# Side-chain swaps in a nanobody against phytanoyl-CoA dioxygenase

The target, a bacterial phytanoyl-CoA dioxygenase: MRSAEELHFFLENGYLHVPNVLGVNLLRKIQNEFEEIWAAETPGKCNQHVLLRHKTFIDLIEYPPILERHAAIFGRQTQLLQYDFLRQSPGSTFPNRSWHRDFSFPGDRPLSINTIVYLDMMDESSGLTRVVPGSHRGPDLPPQEKKNEPLEGEVAVHAQPGDAVFVNSAVWHTGGRNESHRLRRGIYMYYGHWWLKRYESDQTLPPECLEGASDQRLRLLGYRMPDRDLHIYDPERRYDHIP

The starting nanobody (both chains numbered sequentially): QVQLQESGGGLVQAGGSLRLSCAASGGIFSDYSLAWFRQAPGKAREFAAGISTDGRVTDYEDSVKGRFTISRDNAKNTMYLQMNSLKPEDTAVYYCAAILFVRDAETGHLIFPVYWGKGTQVTVSS

Backbone model:
Amino acid sequence: MRSAEELHFFLENGYLHVPNVLGVNLLRKIQNEFEEIWAAETPGKCNQHVLLRHKTFIDLIEYPPILERHAAIFGRQTQLLQYDFLRQSPGSTFPNRSWHRDFSFPGDRPLSINTIVYLDMMDESSGLTRVVPGSHRGPDLPPQEKKNEPLEGEVAVHAQPGDAVFVNSAVWHTGGRNESHRLRRGIYMYYGHWWLKRYESDQTLPPECLEGASDQRLRLLGYRMPDRDLHIYDPERRYDHIP
Amino acid sequence: QVQLQESGGGLVQAGGSLRLSCAASGGIFSDYSLAWFRQAPGKAREFAAGISTDGRVTDYEDSVKGRFTISRDNAKNTMYLQMNSLKPEDTAVYYCAAILFVRDAETGHLIFPVYWGKGTQVTVSS
Repeated sequence: MRSAEELHFFLENGYLHVPNVLGVNLLRKIQNEFEEIWAAETPGKCNQHVLLRHKTFIDLIEYPPILERHAAIFGRQTQLLQYDFLRQSPGSTFPNRSWHRDFSFPGDRPLSINTIVYLDMMDESSGLTRVVPGSHRGPDLPPQEKKNEPLEGEVAVHAQPGDAVFVNSAVWHTGGRNESHRLRRGIYMYYGHWWLKRYESDQTLPPECLEGASDQRLRLLGYRMPDRDLHIYDPERRYDHIP
Repeated sequence: QVQLQESGGGLVQAGGSLRLSCAASGGIFSDYSLAWFRQAPGKAREFAAGISTDGRVTDYEDSVKGRFTISRDNAKNTMYLQMNSLKPEDTAVYYCAAILFVRDAETGHLIFPVYWGKGTQVTVSS
């Protein structure tokens, strides 16, 4: 979060919609390169092992409007847990709702944030992202008998191209079916606490994201310990005398 | 599924020490990120300390940093929390948690099951 107002809203509601996270030039560049990558790759396999070959998407993980909002929750030692493209052509066969929770941990401060950057206009025909504000505070999963139905208190996110939505991993949320005549494209960036294991962390990331990488990028990608005084935090070191 | 059991809680005077243990059974212990959370009376459950799967990376909530040390012994399937210089504000139920990252095969979504212990009470008297 970049303000006390944004932080308060996110902690209370479990999500935050931020308009115009991407400026017009960056948005257009990302849209064009997204299509080039998608055309060149196997569908459904555009994750960190693909995205982190391309400078624009490497730079995006450190993009201040995105990274600073995660650092407000996780501190400067946050990491990228997962990075995905989603592209739905018109007429998808997805359910219009499939309520779920990413983490089964209730609370205002999440273990991870699922950040969705929208590349297309989102309206009722696009399969809007929906959340139940405040549901992150309770222990329950969404009711299974209503998994595909509207829930009381649901809110639809009407995103414009270049908007982002930050979702506490515990909030009840769903995507939907793209019944529009447009593409429905999103970039999903999962940030979390540095001590968390990344999905597929035993696979080597592309060398392009490591060449000339800053300490910040290396920490985000799990290739550098989160603190310059890492030897102080070595778990085999005795710290019982440290204040 | 993994099952977690905390032990080592109790009553202690301010300035004292306790060592909490979290024993795990089921699952592959080294696959889990592990954490301690605590819940003070009338408050939400809050993060206290976390540790990576190999034990090399740790993190702490600011109020416990320098006083608490998290560790894990993967050979014994056990996580520990050494609590020193205890204060009345540390009074809480302490929970161990194990976090596993998976991709849901049906939806393709990344999900993070969290498995909780039953909790152990720590009470710090003034």

The structures described here were computed, and every effect on binding is a prediction that has not been checked by experiment.

1. The first design swapped D54->N in the nanobody's CDR2, where the aspartate had no consistent contact with the target. The modelled interface deteriorated sharply, and the starting sequence stayed as the template. The variant could not be placed on the target with confidence. Asparagine is about the size of aspartate but neutral, so the negative charge may have mattered, although no direct contact explained why.

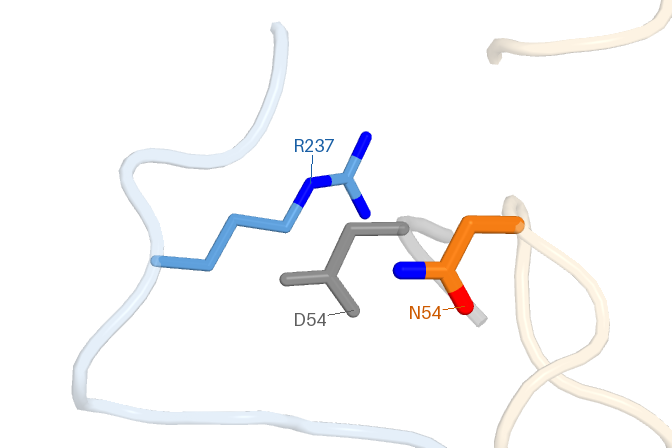
The D54->N swap near target R237, with the old side chain in gray, the new one in orange and target residues in blue. These views use one predicted model apiece and draw its polar contacts as dashes; the text follows the consensus of the predictions, so the two can differ.

2. In CDR3, I99->L altered a residue that rested against the target's F103, W195 and L196. The result was a much poorer modelled interface, and the swap was dropped. No reliable binding position emerged. Leucine is just as hydrophobic as isoleucine but branches one carbon farther from the backbone, which suggests that this greasy patch was selective about shape.

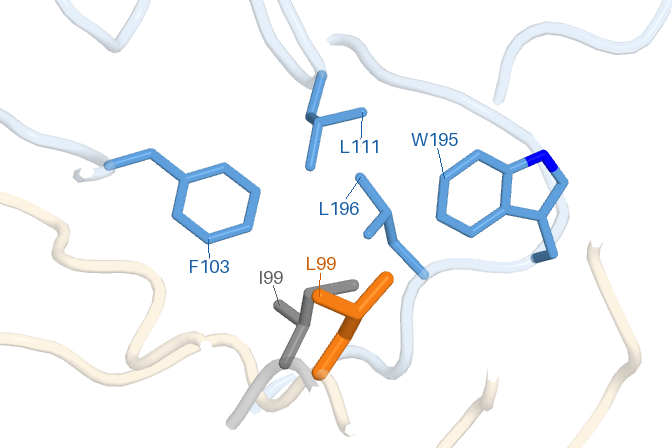
I99->L with target residues F103, L111, W195 and L196.

3. G50->K put a lysine at the start of CDR2, where the glycine only grazed target W195. Here the modelled interface deteriorated badly, leaving the template as it was. Again the prediction gave no dependable pose. Nanobody residues A35, F47 and D59 already gathered around that tryptophan, and a long, charged side chain probably had no room among them.

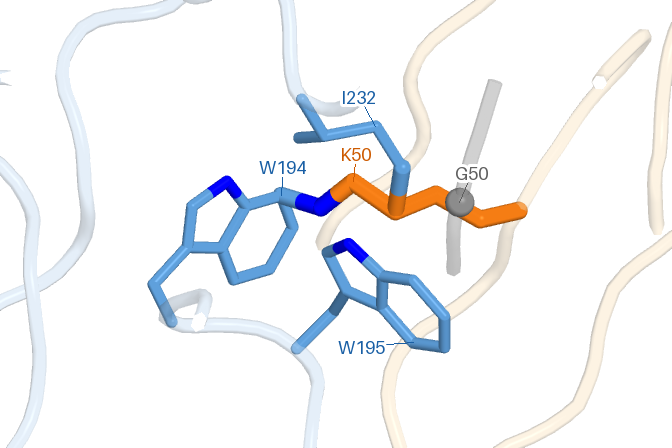
G50->K alongside the target's W194, W195 and I232.

4. S33 in CDR1 hydrogen-bonded to the backbone of target W195 and K197 and lay against W195 and L196. With S33->P, the modelled interface deteriorated, so serine stayed. The complex became too uncertain for new contacts to be read. Proline has neither a hydroxyl nor a backbone NH to donate a hydrogen bond, and its ring may also have fitted poorly so close to the target's main chain.

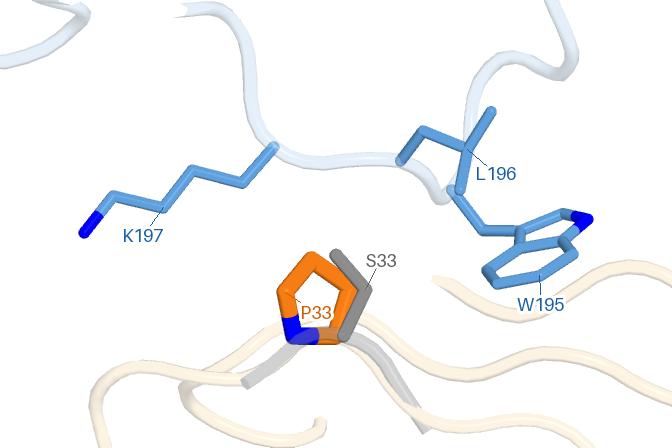
S33->P, laid onto the earlier design's pose, with target W195, L196 and K197.

5. S33->R replaced the same serine, with its hydrogen bonds to the target's W195 and K197 backbone, by a long cationic residue. The modelled interface got worse and the swap was set aside. Arginine touched target L196 and hydrogen-bonded to its backbone, but the nanobody shifted and its T53 came away from target K197. The larger side chain apparently could not be accommodated without disturbing the original fit.

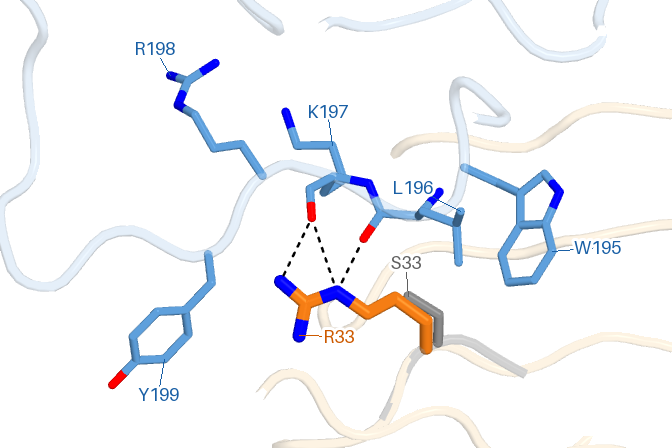
S33->R beside the target stretch W195, L196, K197, R198 and Y199.

6. The next design carried G55->D, at a CDR2 glycine with no lasting target contact. Its modelled interface was poorer than the template's, and it went no further. Without a trustworthy pose, contacts offered no explanation. Glycine can adopt backbone angles that other residues find costly, so the turn in CDR2 may have depended on it.

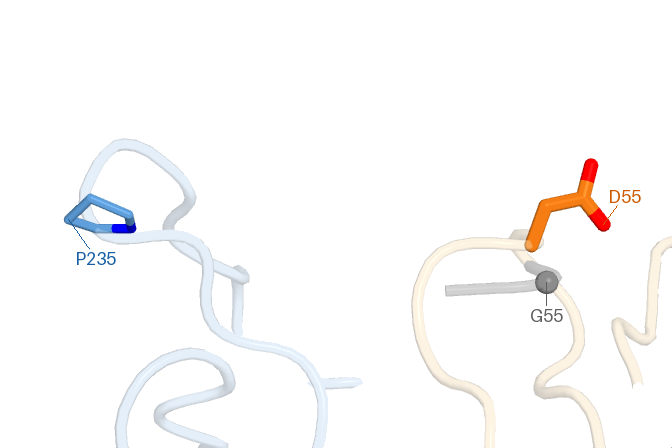
G55->D and the target's P235.

7. V57->A trimmed a CDR2 side chain that leaned on target W194 and P226. The modelled interface improved, and this design became the template. Alanine kept W194 and exchanged P226 for target W195 and I232. Removing the valine's branches plausibly let CDR2 settle closer to the tryptophan pair, showing how a smaller residue can give the better fit.

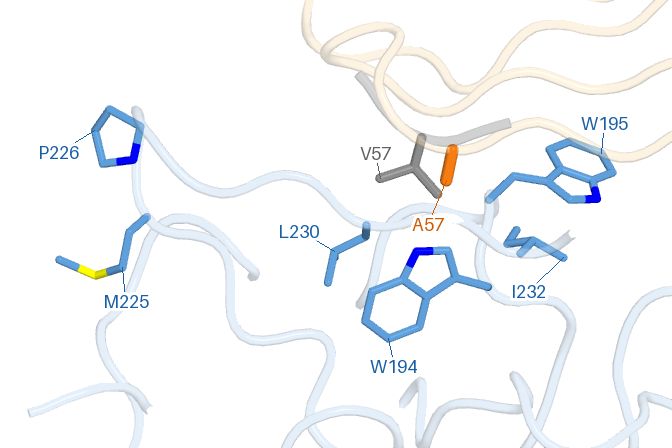
V57->A among target residues W194, W195, M225, P226, L230 and I232.

8. D54->N was tried on the new template, in which the aspartate brushed target R224. A large deterioration of the modelled interface followed, and D54 was retained. The asparagine had no persistent partner on the target. One reading of both attempts is that the aspartate's charge helped from a distance, given the target arginines nearby, or helped shape CDR2. Such faint contact could not settle the question.

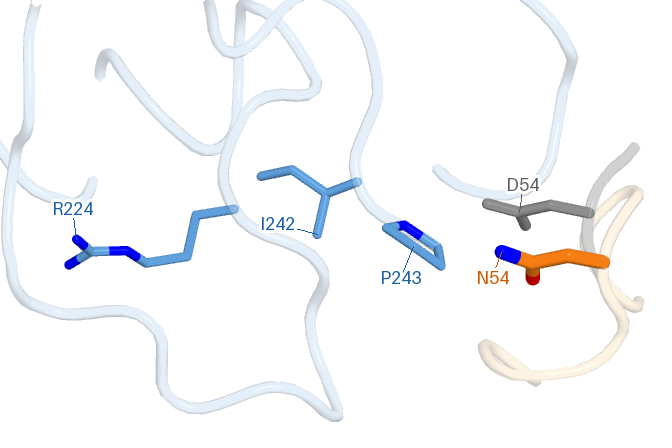
D54->N with R224, I242 and P243 of the target.

9. V102->S made a CDR3 position polar where the valine had only skimmed target Y199. The modelled interface deteriorated, and the template did not change. Serine made no stable contact, and the pose moved. Nanobody F101 gained target K197 but lost Q82, which instead formed a hydrogen bond with nanobody R103. The nanobody's R45 and H109 also left the target's F105 and H100, respectively. Valine may have mattered chiefly by holding CDR3 in shape.

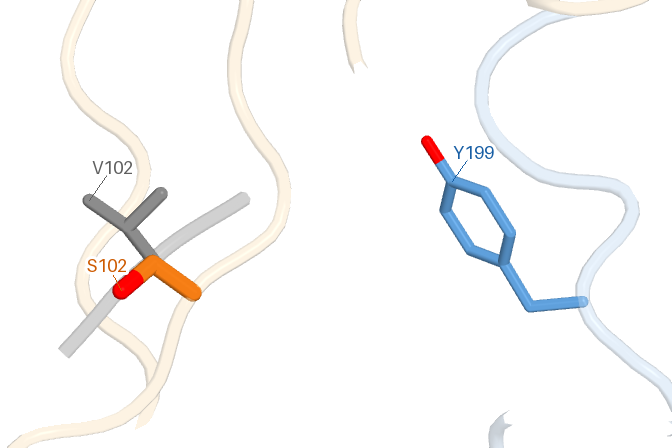
V102->S next to target Y199.

10. S33->T added a methyl group to the CDR1 serine that bonded to the backbone of target W195 and K197. This made the modelled interface far worse, and the swap was discarded. No convincing pose was found, even though threonine keeps the hydroxyl. Together with proline and arginine, it pointed to a tight site that needed a hydrogen-bonding group on a very small side chain.

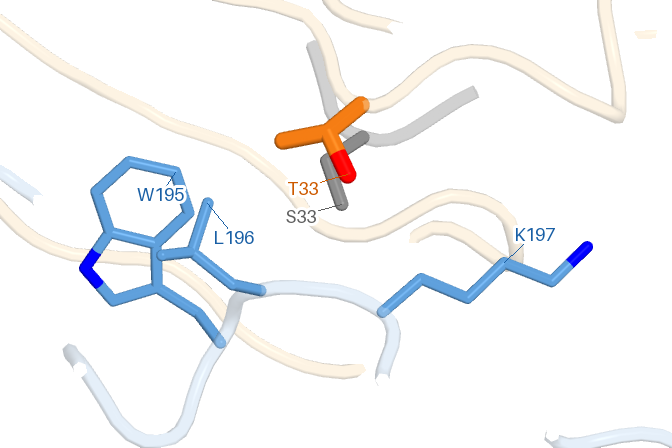
S33->T with the target's W195, L196 and K197.

11. Nanobody F112, in CDR3, nestled against target L81, F103 and S112, while its backbone hydrogen-bonded to that of target D102. After F112->I, the modelled interface deteriorated, so the phenylalanine remained. Isoleucine held on to F103 alone, the backbone bond disappeared, and nanobody F101 lost target Q82. The aromatic ring probably spanned a space that a shorter, branched side chain could not fill, anchoring the surrounding loop as it did so.

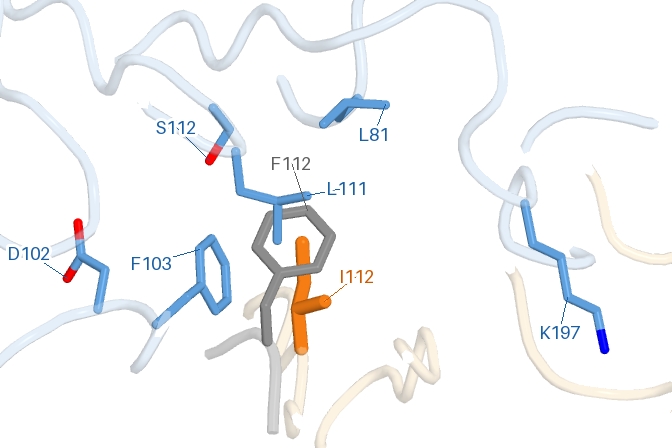
F112->I in the nanobody, with target L81, D102, F103, L111, S112 and K197.

12. I51->L changed a CDR2 residue that made only glancing contact with target W195. The modelled interface came out worse, and isoleucine was kept. Leucine touched W195 just as lightly, but CDR1 lost both the salt bridge from D31 to target K197 and the hydrogen bond from S33 to the target's W195 backbone. This position usually faces into the nanobody's core, so altered packing there may have nudged the neighbouring loop.

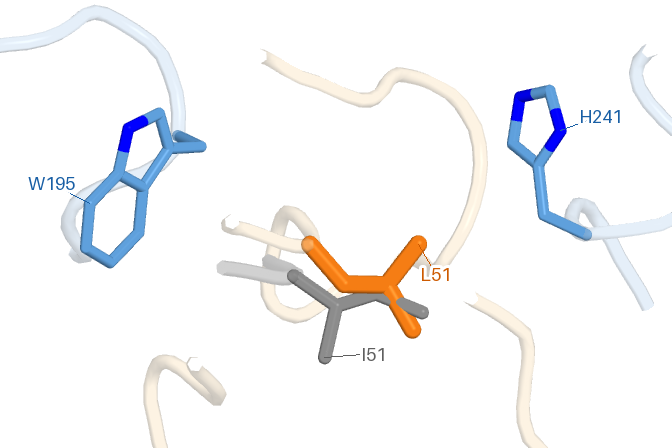
I51->L near W195 and H241 of the target.

13. S52->P introduced a ring at a CDR2 serine lying against target W195. The modelled interface deteriorated, and the template stood. Proline still met W195 and also reached target W194, so the contacts did not account for the loss. The cost may have come from constraining the backbone or removing a hydroxyl that supported the loop.

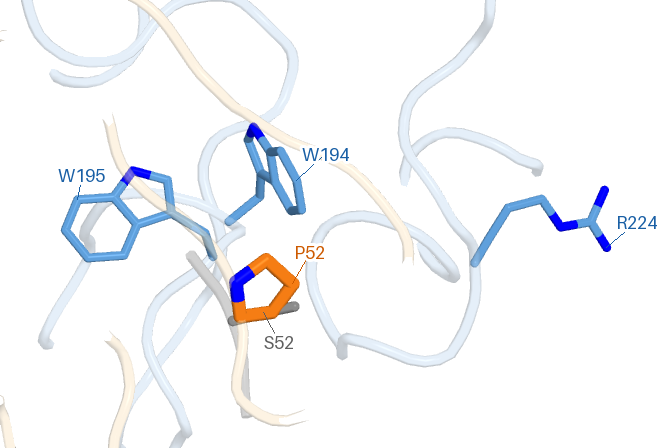
S52->P with target W194, W195 and R224.

14. D31->E lengthened the CDR1 side chain that formed a salt bridge with target K197. The modelled interface improved greatly, making this the new template. Glutamate gave up the bridge and only just reached K197, and the gains appeared in CDR2. There, R56 met target D240 and formed a salt bridge with it, and T58 made a backbone hydrogen bond to target W194. Loosening the tie to K197 may have let the nanobody seat CDR2 better.

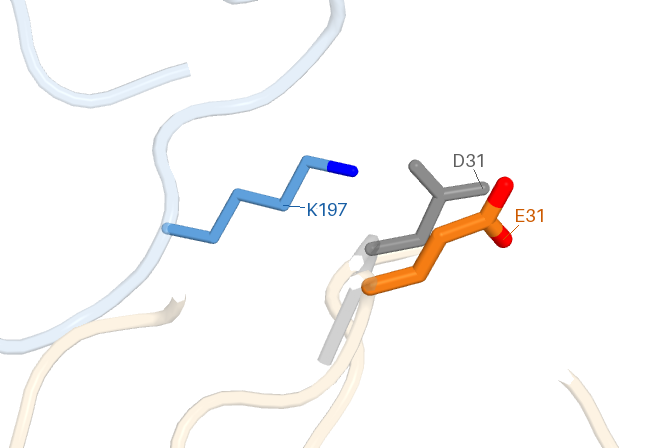
D31->E and target K197.

15. L110->F placed an aromatic ring in CDR3, where the leucine sat against target Q82, Y190 and Y199. The modelled interface improved, and the swap was carried forward. Phenylalanine kept the same partners, while nanobody I99 lost its contact with target L196. A broad, flat ring probably covered the tyrosines and the glutamine more fully than leucine had.

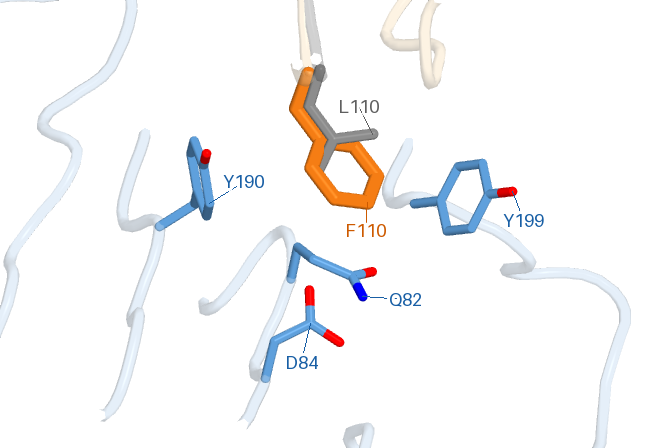
L110->F with the target's Q82, D84, Y190 and Y199.

The best design combined V57->A, D31->E and L110->F. Its modelled interface was confidently predicted and much improved over the start.

Its sequence: QVQLQESGGGLVQAGGSLRLSCAASGGIFSEYSLAWFRQAPGKAREFAAGISTDGRATDYEDSVKGRFTISRDNAKNTMYLQMNSLKPEDTAVYYCAAILFVRDAETGHFIFPVYWGKGTQVTVSS

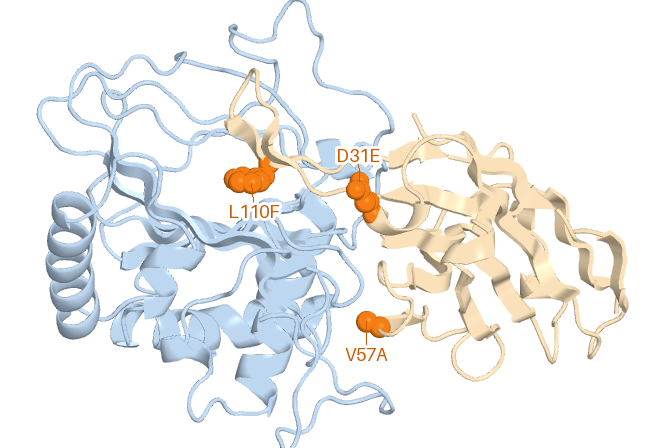
The whole final complex, with the target in pale blue, the nanobody in pale orange and the side chains that differ from the start as orange spheres.

The predictions favor a binder that fits closely around the target's W194 to K197 loop, with W195 at the centre. On the nanobody, that meant serine at 33 to hydrogen-bond with the loop's backbone, glycine at 50, alanine at 57 and isoleucine at 99. Glutamate was preferred to aspartate at 31, and came with a salt bridge from R56 to target D240 and a backbone bond from T58 to target W194.

They also favor aromatic side chains in CDR3: phenylalanine at 110 against target Q82, Y190 and Y199, and at 112 against target L81 and F103. Nanobody F101 shared this surface, and framework residues F37, R45 and W116 covered target F105, though none of those was varied.

In these models, the things to avoid were extra bulk at nanobody positions 33 and 50, loss of the ring at 112, proline at 33 or 52, and loss of the charge at 54. I51, G55 and V102 were also better kept than swapped as they were here, despite little or no target contact, probably because they shaped the loops that carried the interface.